# Tuning a minibinder against a Rhizobiaceae glycosyl transferase

The target is a family 2 glycosyl transferase from Rhizobiaceae, possibly a single domain of it: MISVLIEAGQDDEALAMTLAMLVPGAVEGVISDVTIIDRGMNEASRTVADAAGCRIRPSSEVYEALLRARSDWLMMIEPGARLLPGWIDRLASHLGYDGRPARFKRAQQVRASVLERFRQQRSALAFGLVVKKSAIAPRLEGAVGLRDVAKLVKPVTLDCAIVPAGRSPRPA

The starting design is an 83-residue minibinder: MSTGFLARALRESARRQSSAAPAEPSANAESSDSEPVARHQVGNFELFVFVARDDSKLSIVVFLLNPDSEEDRAIIEKLKKLL

A model of the two together, with the target as the first chain:
């Protein structure tokens, strides 16, 4: 089982998309709980999170959120990100047979430039993060954001694709 | 699982399946809201997950349907026409 953590702001549609994509994982029993770290959520975003049964914590409680997650395995994902089909089986296999920190691979799309793809690969949470809490627990006390957890590990890449949040159609 | 993450959505889906209530209040549905965000097979059931907008409020809507059931197959077809 895995606990999901998401830092969310004012984009309720992005949050709803990611939460909806996660629902099959909860049905299959892979996801145990979802925690939202409030990074300036508006009422619409809070309504989405509450209706989905997420726990909402203030941004000052990132460390507590990590410690109080129900599962030892943690998955950090950005609002607006979408895991492509097959992620449940691939994630479950990794949790069962591999103990290493992991991230998802970039979905094959033609729209992003080579430079944009390179930068996204270097982004802390653009491709998600999967890590055992117990493997990094001594170092979690310093975390003030979920990106700080990414600094503690060198993840392997799962053979399971993600469309990162930065590909959302937002007004420029 | 004792979390609330899915329980509300499943109860709402079960209520809608047992109810004859029409899906009339789709007044603010956008074209992107008519497609499932996720489709997943659970045993012999199919799970459909949507994001729907009603009066500027977003909700996550979950259907757990048996494609071998004539009633559920008819519901799947109606949902595709409404969404």
């Amino acid at each position: 089982m895995i606990s999901v953590l998401i830092e969310a702001g004012q984009d309720d549609e992005a949050l709803a998309m990611t939460l909806a994509m996660l629902v099959p994982g909860a049905v299959e029993g892979v996801i145990s709980d979802v925690t939202i770290i409030d990074r300036g959520m508006n009422e619409a975003s809070r309504t989405v999170a509450d209706a989905a049964g997420c726990r909402i914590r203030p941004s000052s409680e990132v460390y507590e959120a990590l410690l109080r997650a129900r599962s030892d395995w943690l998955m950090m994902i950005e609002p607006g990100a979408r895991l492509l089909p097959g992620w449940i089986d691939r994630l479950a296999s990794h949790l069962g047979y591999d103990g290493r920190p992991a991230r998802f691979k970039r979905a094959q799309q033609v729209r992003a430039s080579v430079l944009e793809r390179f930068r996204q690969q270097r982004s802390a949470l653009a491709f998600g993060l999967v890590v055992k809490k117990s493997a990094i627990a001594p170092r979690l006390e310093g975390a003030v954001g979920l990106r700080d957890v990414a600094k503690l590990v060198k993840p392997v890449t799962l053979d399971c694709a993600i469309v990162p949040a930065g590909r959302s159609p937002r007004p420029a | 699982m004792s979390t609330g993450f899915l329980a509300r959505a499943l109860r709402e889906s079960a209520r809608r399946q047992s109810s004859a209530a029409p899906a009339e209040p789709s007044a603010n549905a956008e074209s992107s809201d008519s497609e499932p965000v996720a489709r997943h097979q659970v045993g012999n059931f199919e799970l459909f997950v949507f994001v729907a907008r009603d009066d500027s409020k977003l909700s996550i809507v979950v259907f757990l349907l048996n494609p071998d059931s004539e009633e559920d197959r008819a519901i799947i077809e109606k949902l595709k026409k409404l969404l």

The site is mostly helical and hydrophobic. Target residues A16, M17, L19, A20, M21, V23, P24, A26 and V27 form its middle, with A52 nearby and the acidic D12, E13 and E28 at the ends. The binder covers it with three strands and a segment near its N-terminus.

All structures and binding effects here are model predictions, and experiments might show something different. Each candidate is compared with its parent, the best design up to that point, and mutated positions always belong to the binder.

## H to Y at position 40, L to W at position 47

On neighboring strands, H40 touches target P24, E28 and I88 and hydrogen bonds to E28, while L47 rests on target P24 and V27. What do larger aromatic rings do here?

Predicted affinity is lower, and the model finds no reliable placement for the binder. Crowding around P24 or loss of the histidine's hydrogen bond could be responsible.

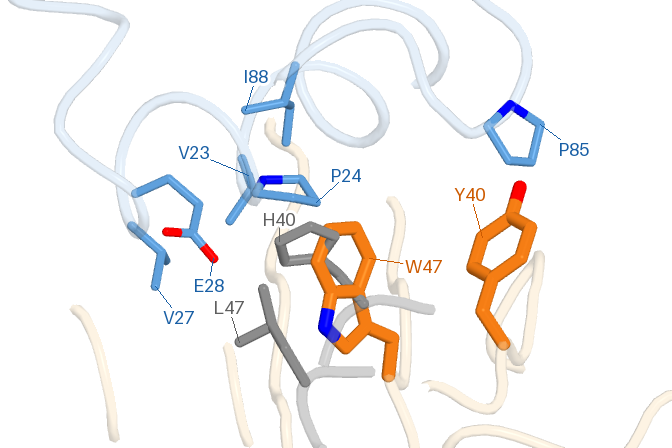
H to Y at position 40 and L to W at position 47, overlaid on the parent's pose near target P24, V27 and E28, with old side chains gray, new ones orange and target residues blue. Only one of the repeated predictions is pictured each time, with dashes for its possible hydrogen bonds; the text counts only contacts that most of the models share.

## L to D at position 6, V to M at position 42

The loop residue L6 lies against target V23, A26 and V27, and the strand residue V42 also meets V27. How does this patch take an acid and a longer hydrophobic chain?

The candidate is a poorer predicted binder, with an uncertain pose. Aspartate would find no partner for its charge among these nonpolar residues, though methionine may contribute too.

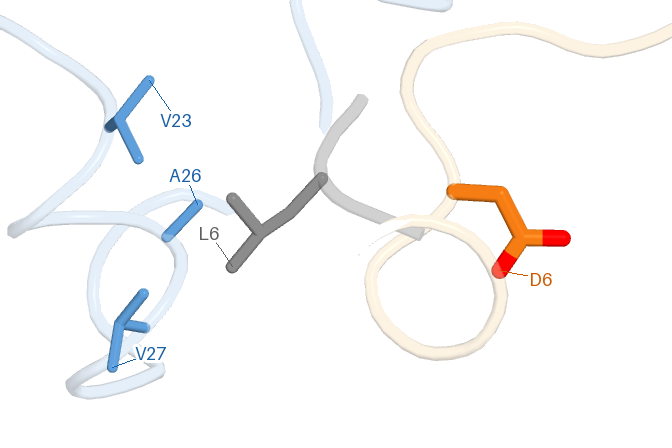
L to D at position 6, overlaid on the parent's pose beside target V23, A26 and V27.

## S to N at position 2, V to L at position 37

S2 has no lasting contact with the target, whereas V37, on the first strand, sits against target M17, A20 and M21. Does one extra carbon there matter?

Predicted affinity comes out lower, and no clear binding arrangement emerges. Valine is compact and favors strands, so leucine may fit less well.

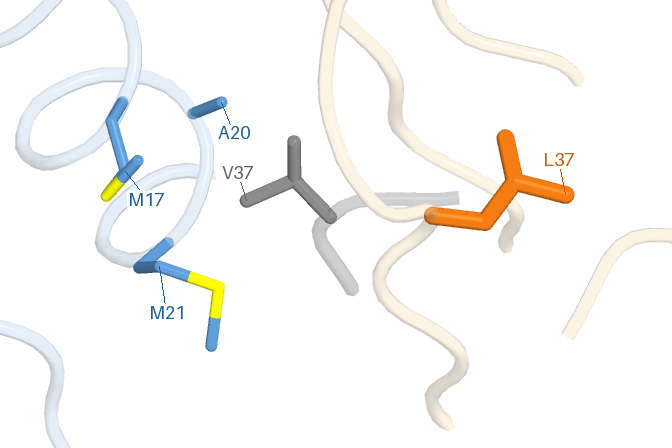
V to L at position 37, with target M17, A20 and M21.

## L to A at position 6, L to V at position 58

L6 covers target V23, A26 and V27, and L58, on the third strand, reaches target D12, E13 and A16. What happens when both shrink?

This is a better predicted binder, and it becomes the parent. A6 keeps the V23 contact and forms a backbone-to-backbone hydrogen bond with target A52, while V58 meets target V48. Binder I60 gains target A16, and binder V62 loosens from V23. Smaller side chains may let the binder settle differently, but neither mutation can be credited alone.

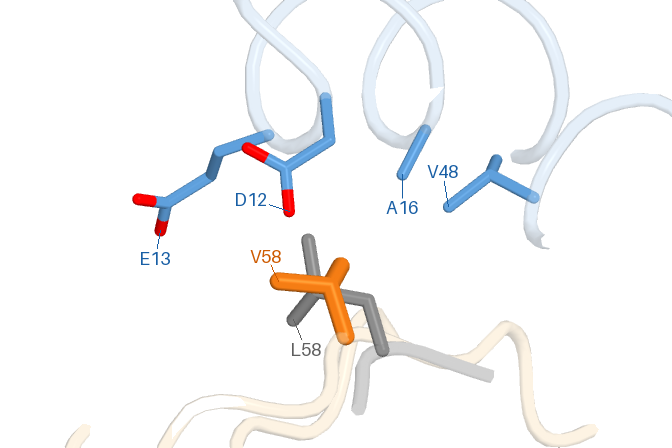
L to V at position 58, with target D12, E13, A16 and V48.

## A to F at position 6, A to V at position 38

A6 touches target V23 and bonds to the backbone of A52, and A38, on the first strand, touches target P24. What does added hydrophobic bulk do?

Predicted affinity is lower. F6 keeps the hydrogen bond and lies against target L19, V23 and A52, and V38 still meets P24. Binder V62 regains V23, but binder L10 loses target V27. The bulk may displace neighboring packing, although the contacts do not clearly explain the result.

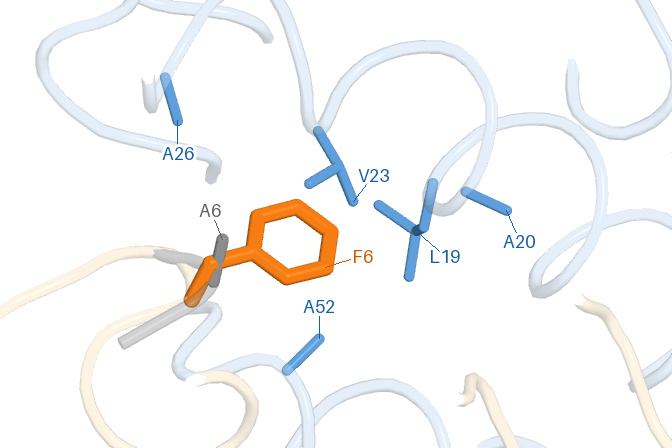
A to F at position 6, with target L19, V23, A26 and A52.

## A to F at position 6, I to R at position 76

A6 again starts beside target V23 and A52, while I76, in the third helix, makes no regular target contact. How does phenylalanine fare with this partner?

The candidate is a much poorer predicted binder and cannot be placed with confidence. Since F6 held a pose alongside V38, suspicion falls on arginine, which may disturb the binder's own fold.

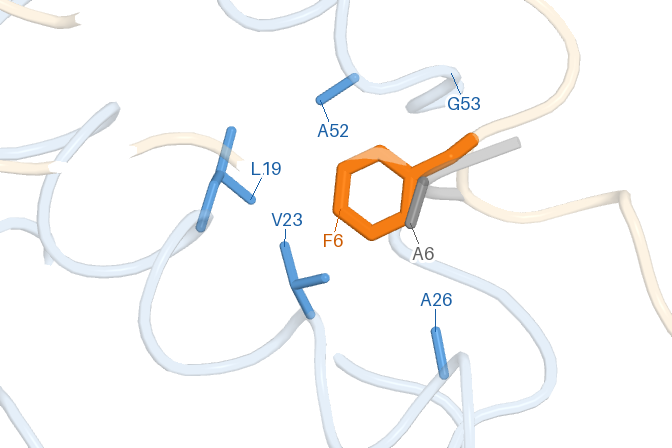
A to F at position 6, with target L19, V23, A52 and G53.

## V to N at position 51, V to W at position 62

V51, on the second strand, contacts target A16, and V62, on the third, only grazes target V23. What comes of making one polar and the other large?

Predicted affinity is far lower, with the pose left unresolved. Asparagine is a poor match for a methyl group, and tryptophan may need more room than there is.

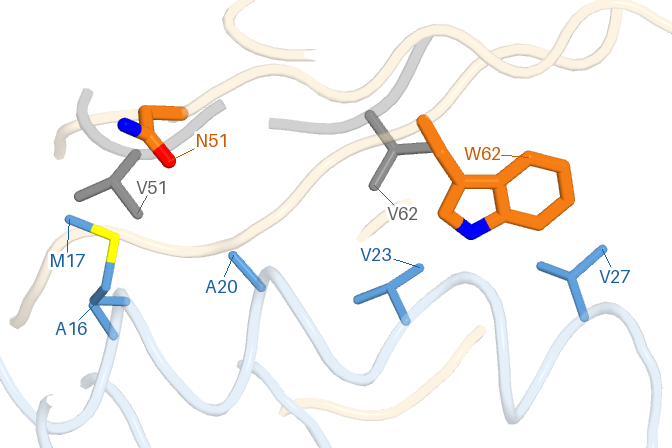
V to W at position 62 and V to N at position 51, overlaid on the parent's pose near target A16, A20 and V23.

## A to L at position 9, L to Q at position 83

Neither A9, in the first helix, nor the terminal L83 touches the target consistently. Do such positions make a difference?

Predicted affinity is much higher, and both mutations carry forward. L9 now reaches target A52, Q83 makes no steady contact, and binder R8 stops packing against target A51. Leucine probably extends the hydrophobic interface, though the two mutations are not tested separately.

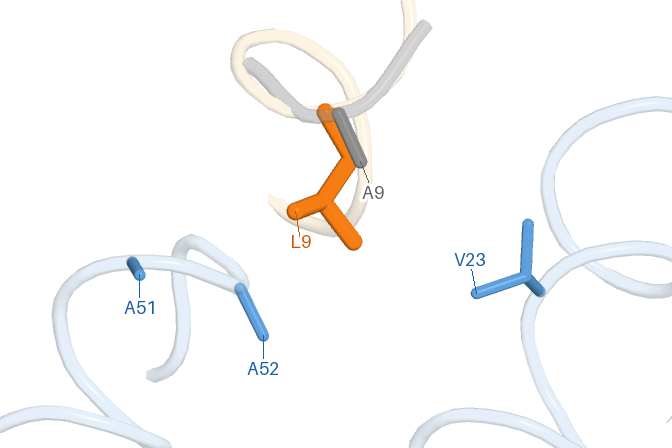
A to L at position 9, with target V23, A51 and A52.

## L to A at position 47, I to E at position 60

L47 covers target P24 and V27, and I60, on the third strand, covers target A16, L19 and A20. How does the interface respond to trimming one and charging the other?

The result is a far poorer predicted binder without a dependable pose. Alanine likely leaves a gap, and glutamate would be costly to bury against nonpolar residues.

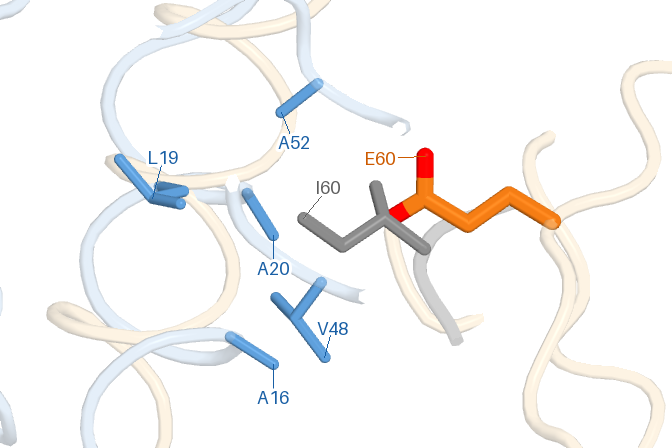
I to E at position 60, overlaid on the parent's pose beside target A16, L19 and A20.

## V to K at position 42, S to K at position 56

V42 rests on target V27, and the loop residue S56 brushes target D12. With target E28 and D12 nearby, what do lysines do?

Predicted affinity is much lower, and the binder's position becomes uncertain. Any attraction to the acids may be outweighed by losing valine's fit against V27.

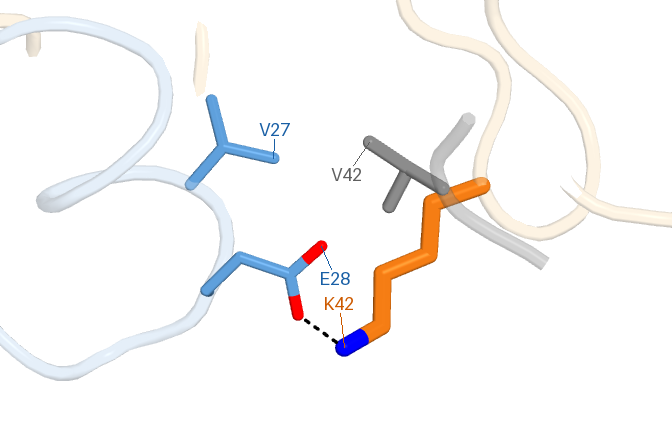
V to K at position 42, with target V27 and E28.

## V to P at position 49, S to K at position 56

V49, in the second strand, lies on target A20 and V23, while S56 is at the fringe by target D12. What follows from proline at one and lysine at the other?

This candidate is a much poorer predicted binder. The pose shifts: P49 meets target A20 and P24, K56 finds no steady partner, and binder V37 loses target M17, A20 and M21. Proline lacks a backbone NH and plausibly distorts the sheet.

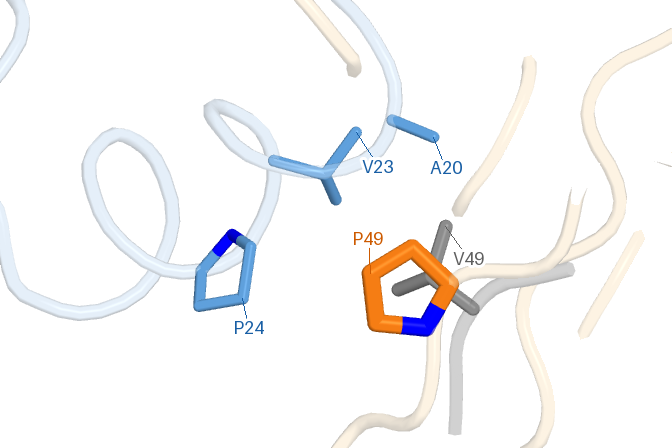
V to P at position 49, with target A20, V23 and P24.

## A to G at position 6, L to V at position 47

A6 touches target V23 and bonds to A52, and L47 spans target P24 and V27. What if each loses a carbon?

Predicted affinity ends up far lower, with no trustworthy placement. Glycine may loosen the loop, and valine may fall short of leucine's reach.

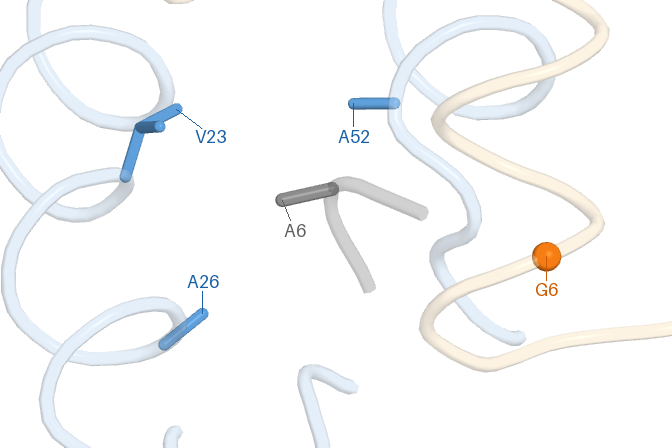
A to G at position 6, overlaid on the parent's pose near target V23, A26 and A52.

## V to L at position 37, Q to R at position 41

V37 contacts target M17, A20 and M21, and its strand neighbor Q41 skims target E28. How does leucine fare when paired with a positive charge near that acid?

The candidate is a far poorer predicted binder, and its pose is unclear. Both candidates carrying L37 lose ground, which suggests that valine's shape matters.

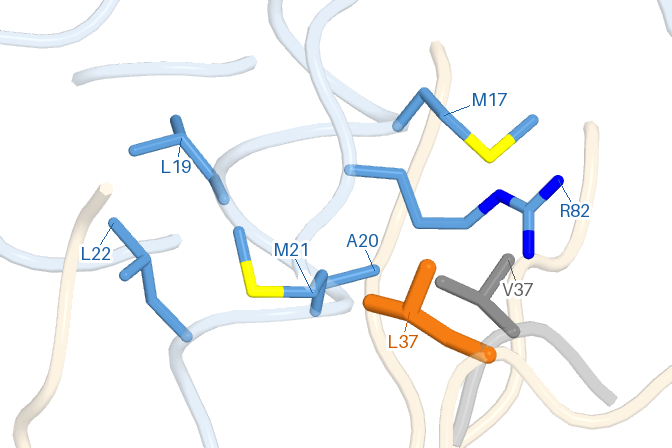
V to L at position 37, overlaid on the parent's pose near target M17, A20 and M21.

## V to I at position 49, R to Q at position 53

V49 sits on target A20 and V23, and R53, on the same strand, forms a salt bridge with target E13. What is the effect of an added carbon and a removed charge?

Predicted affinity is much lower, and the model settles on no arrangement. Glutamine cannot make the salt bridge, and isoleucine may crowd A20. Either could account for the loss.

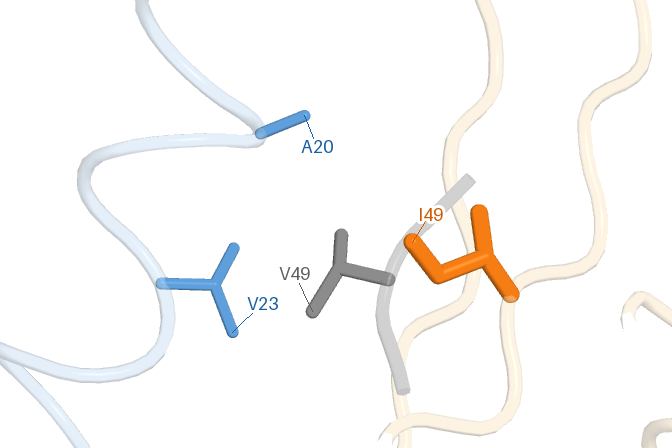
V to I at position 49, overlaid on the parent's pose beside target A20 and V23.

## A to K at position 21, S to V at position 34

Binder A21 is in a loop and binder S34 in the first strand, and neither holds a contact with the target. What does changing them do?

The candidate is a better predicted binder and takes over as parent. Neither new residue touches the target steadily, but binder E35 now packs against target M17. Valine may firm up the strand, though the contacts leave the cause open.

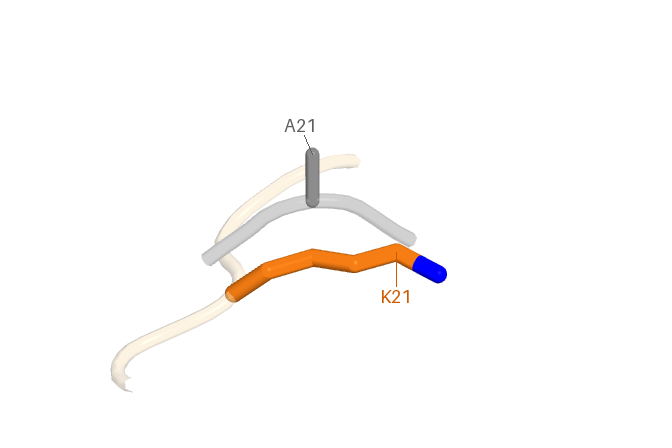
A to K at position 21, with no target residue close enough to be drawn.

## A to P at position 38, S to K at position 56

A38 meets target P24, and S56 lightly touches target D12. How do proline and lysine behave at these positions?

Predicted affinity is far lower, with no convincing pose. Proline may disrupt the first strand, but K56 cannot be cleared, since every candidate carrying it does much worse than its parent.

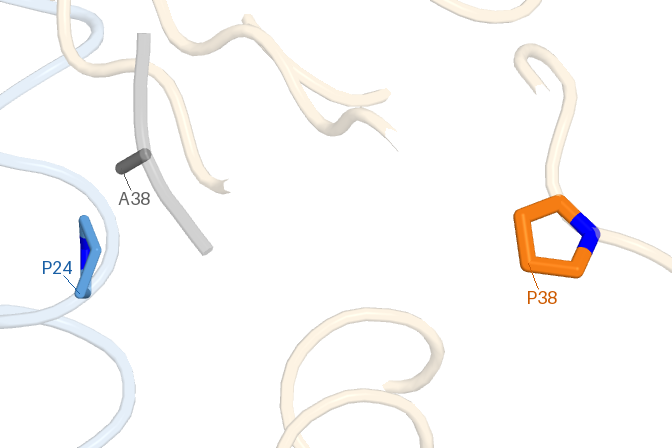
A to P at position 38, overlaid on the parent's pose beside target P24.

## S to I at position 2, V to K at position 42

S2 makes no regular target contact, and V42 lies against target V27. What does lysine do alongside a more hydrophobic N-terminus?

This is a much poorer predicted binder that the model cannot place reliably. Together with the earlier lysine and methionine results, it suggests that position 42 prefers a short hydrophobic side chain.

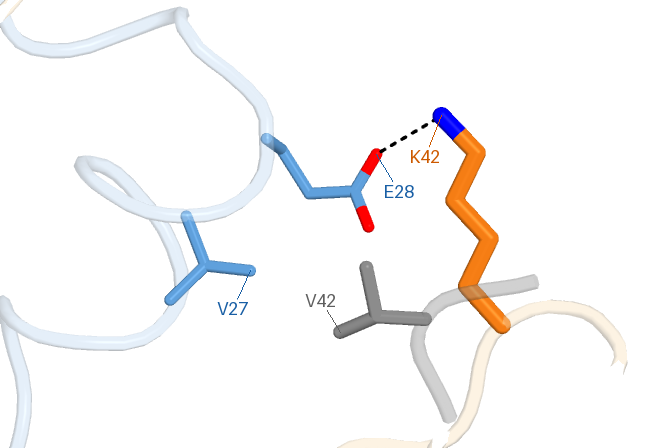
V to K at position 42, with target V27 and E28.

## A to R at position 38, Q to I at position 41

A38 touches target P24, and Q41 only just reaches target E28. How does the strand take a long charged residue and a hydrophobic one?

Predicted affinity is much lower, and the pose is in doubt. Valine, proline and arginine at position 38 all appear in poorer candidates, perhaps because alanine best fits beside P24, though isoleucine may share the blame here.

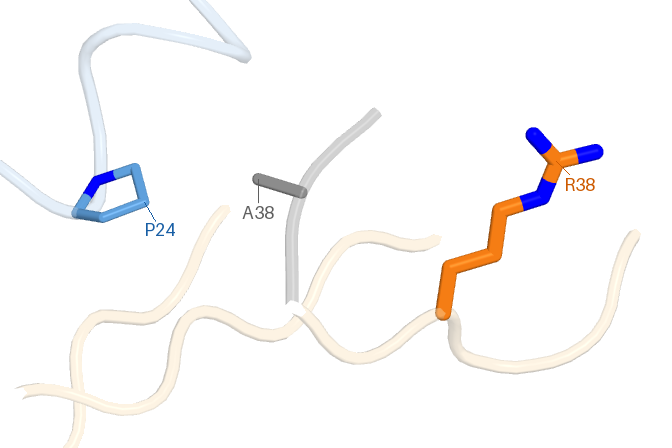
A to R at position 38, overlaid on the parent's pose beside target P24.

## The resulting design and what the target favors

The best design overall carries A6, L9, K21, V34, V58 and Q83. It is a much better predicted binder than the start, and its interface is modelled with confidence.

Its sequence is: MSTGFAARLLRESARRQSSAKPAEPSANAESSDVEPVARHQVGNFELFVFVARDDSKVSIVVFLLNPDSEEDRAIIEKLKKLQ

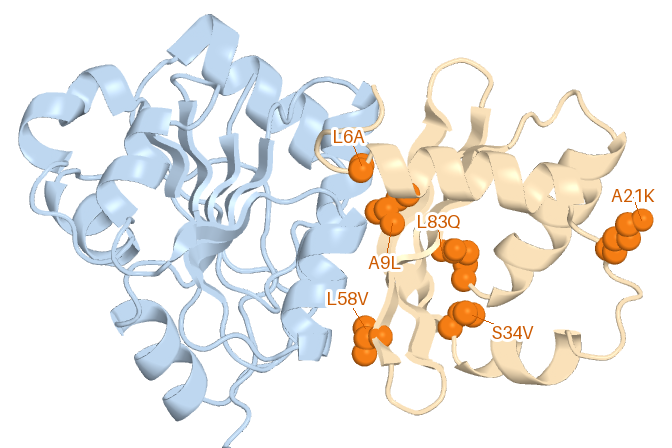
The whole final complex, with the target pale blue, the binder pale orange and side chains that differ from the start as orange spheres.

The predictions favor a closely fitted hydrophobic face, although paired mutations make each single preference an inference. On the binder's strands, V37, V49, V51 and I60 cover the target from A16 to V23, while A38, V42 and L47 cover target P24 and V27. Near the N-terminus, the never-mutated F5 lies among target L19, L22, V23, A26, V34, A52 and C54. Beside it, the favored residues are alanine at position 6, whose backbone bonds to target A52, and leucine at position 9, which packs against the same residue.

Polar contacts belong at the rim, where binder H40 bonds to target E28, binder R53 pairs with target E13, and binder R8 bonds to the backbone of target D50. The smaller valine at position 58 fits this edge too. The predictions disfavor charges against the hydrophobic middle, prolines in the strands, and resizing the residues that already fit at positions 37, 38, 42, 47 and 49.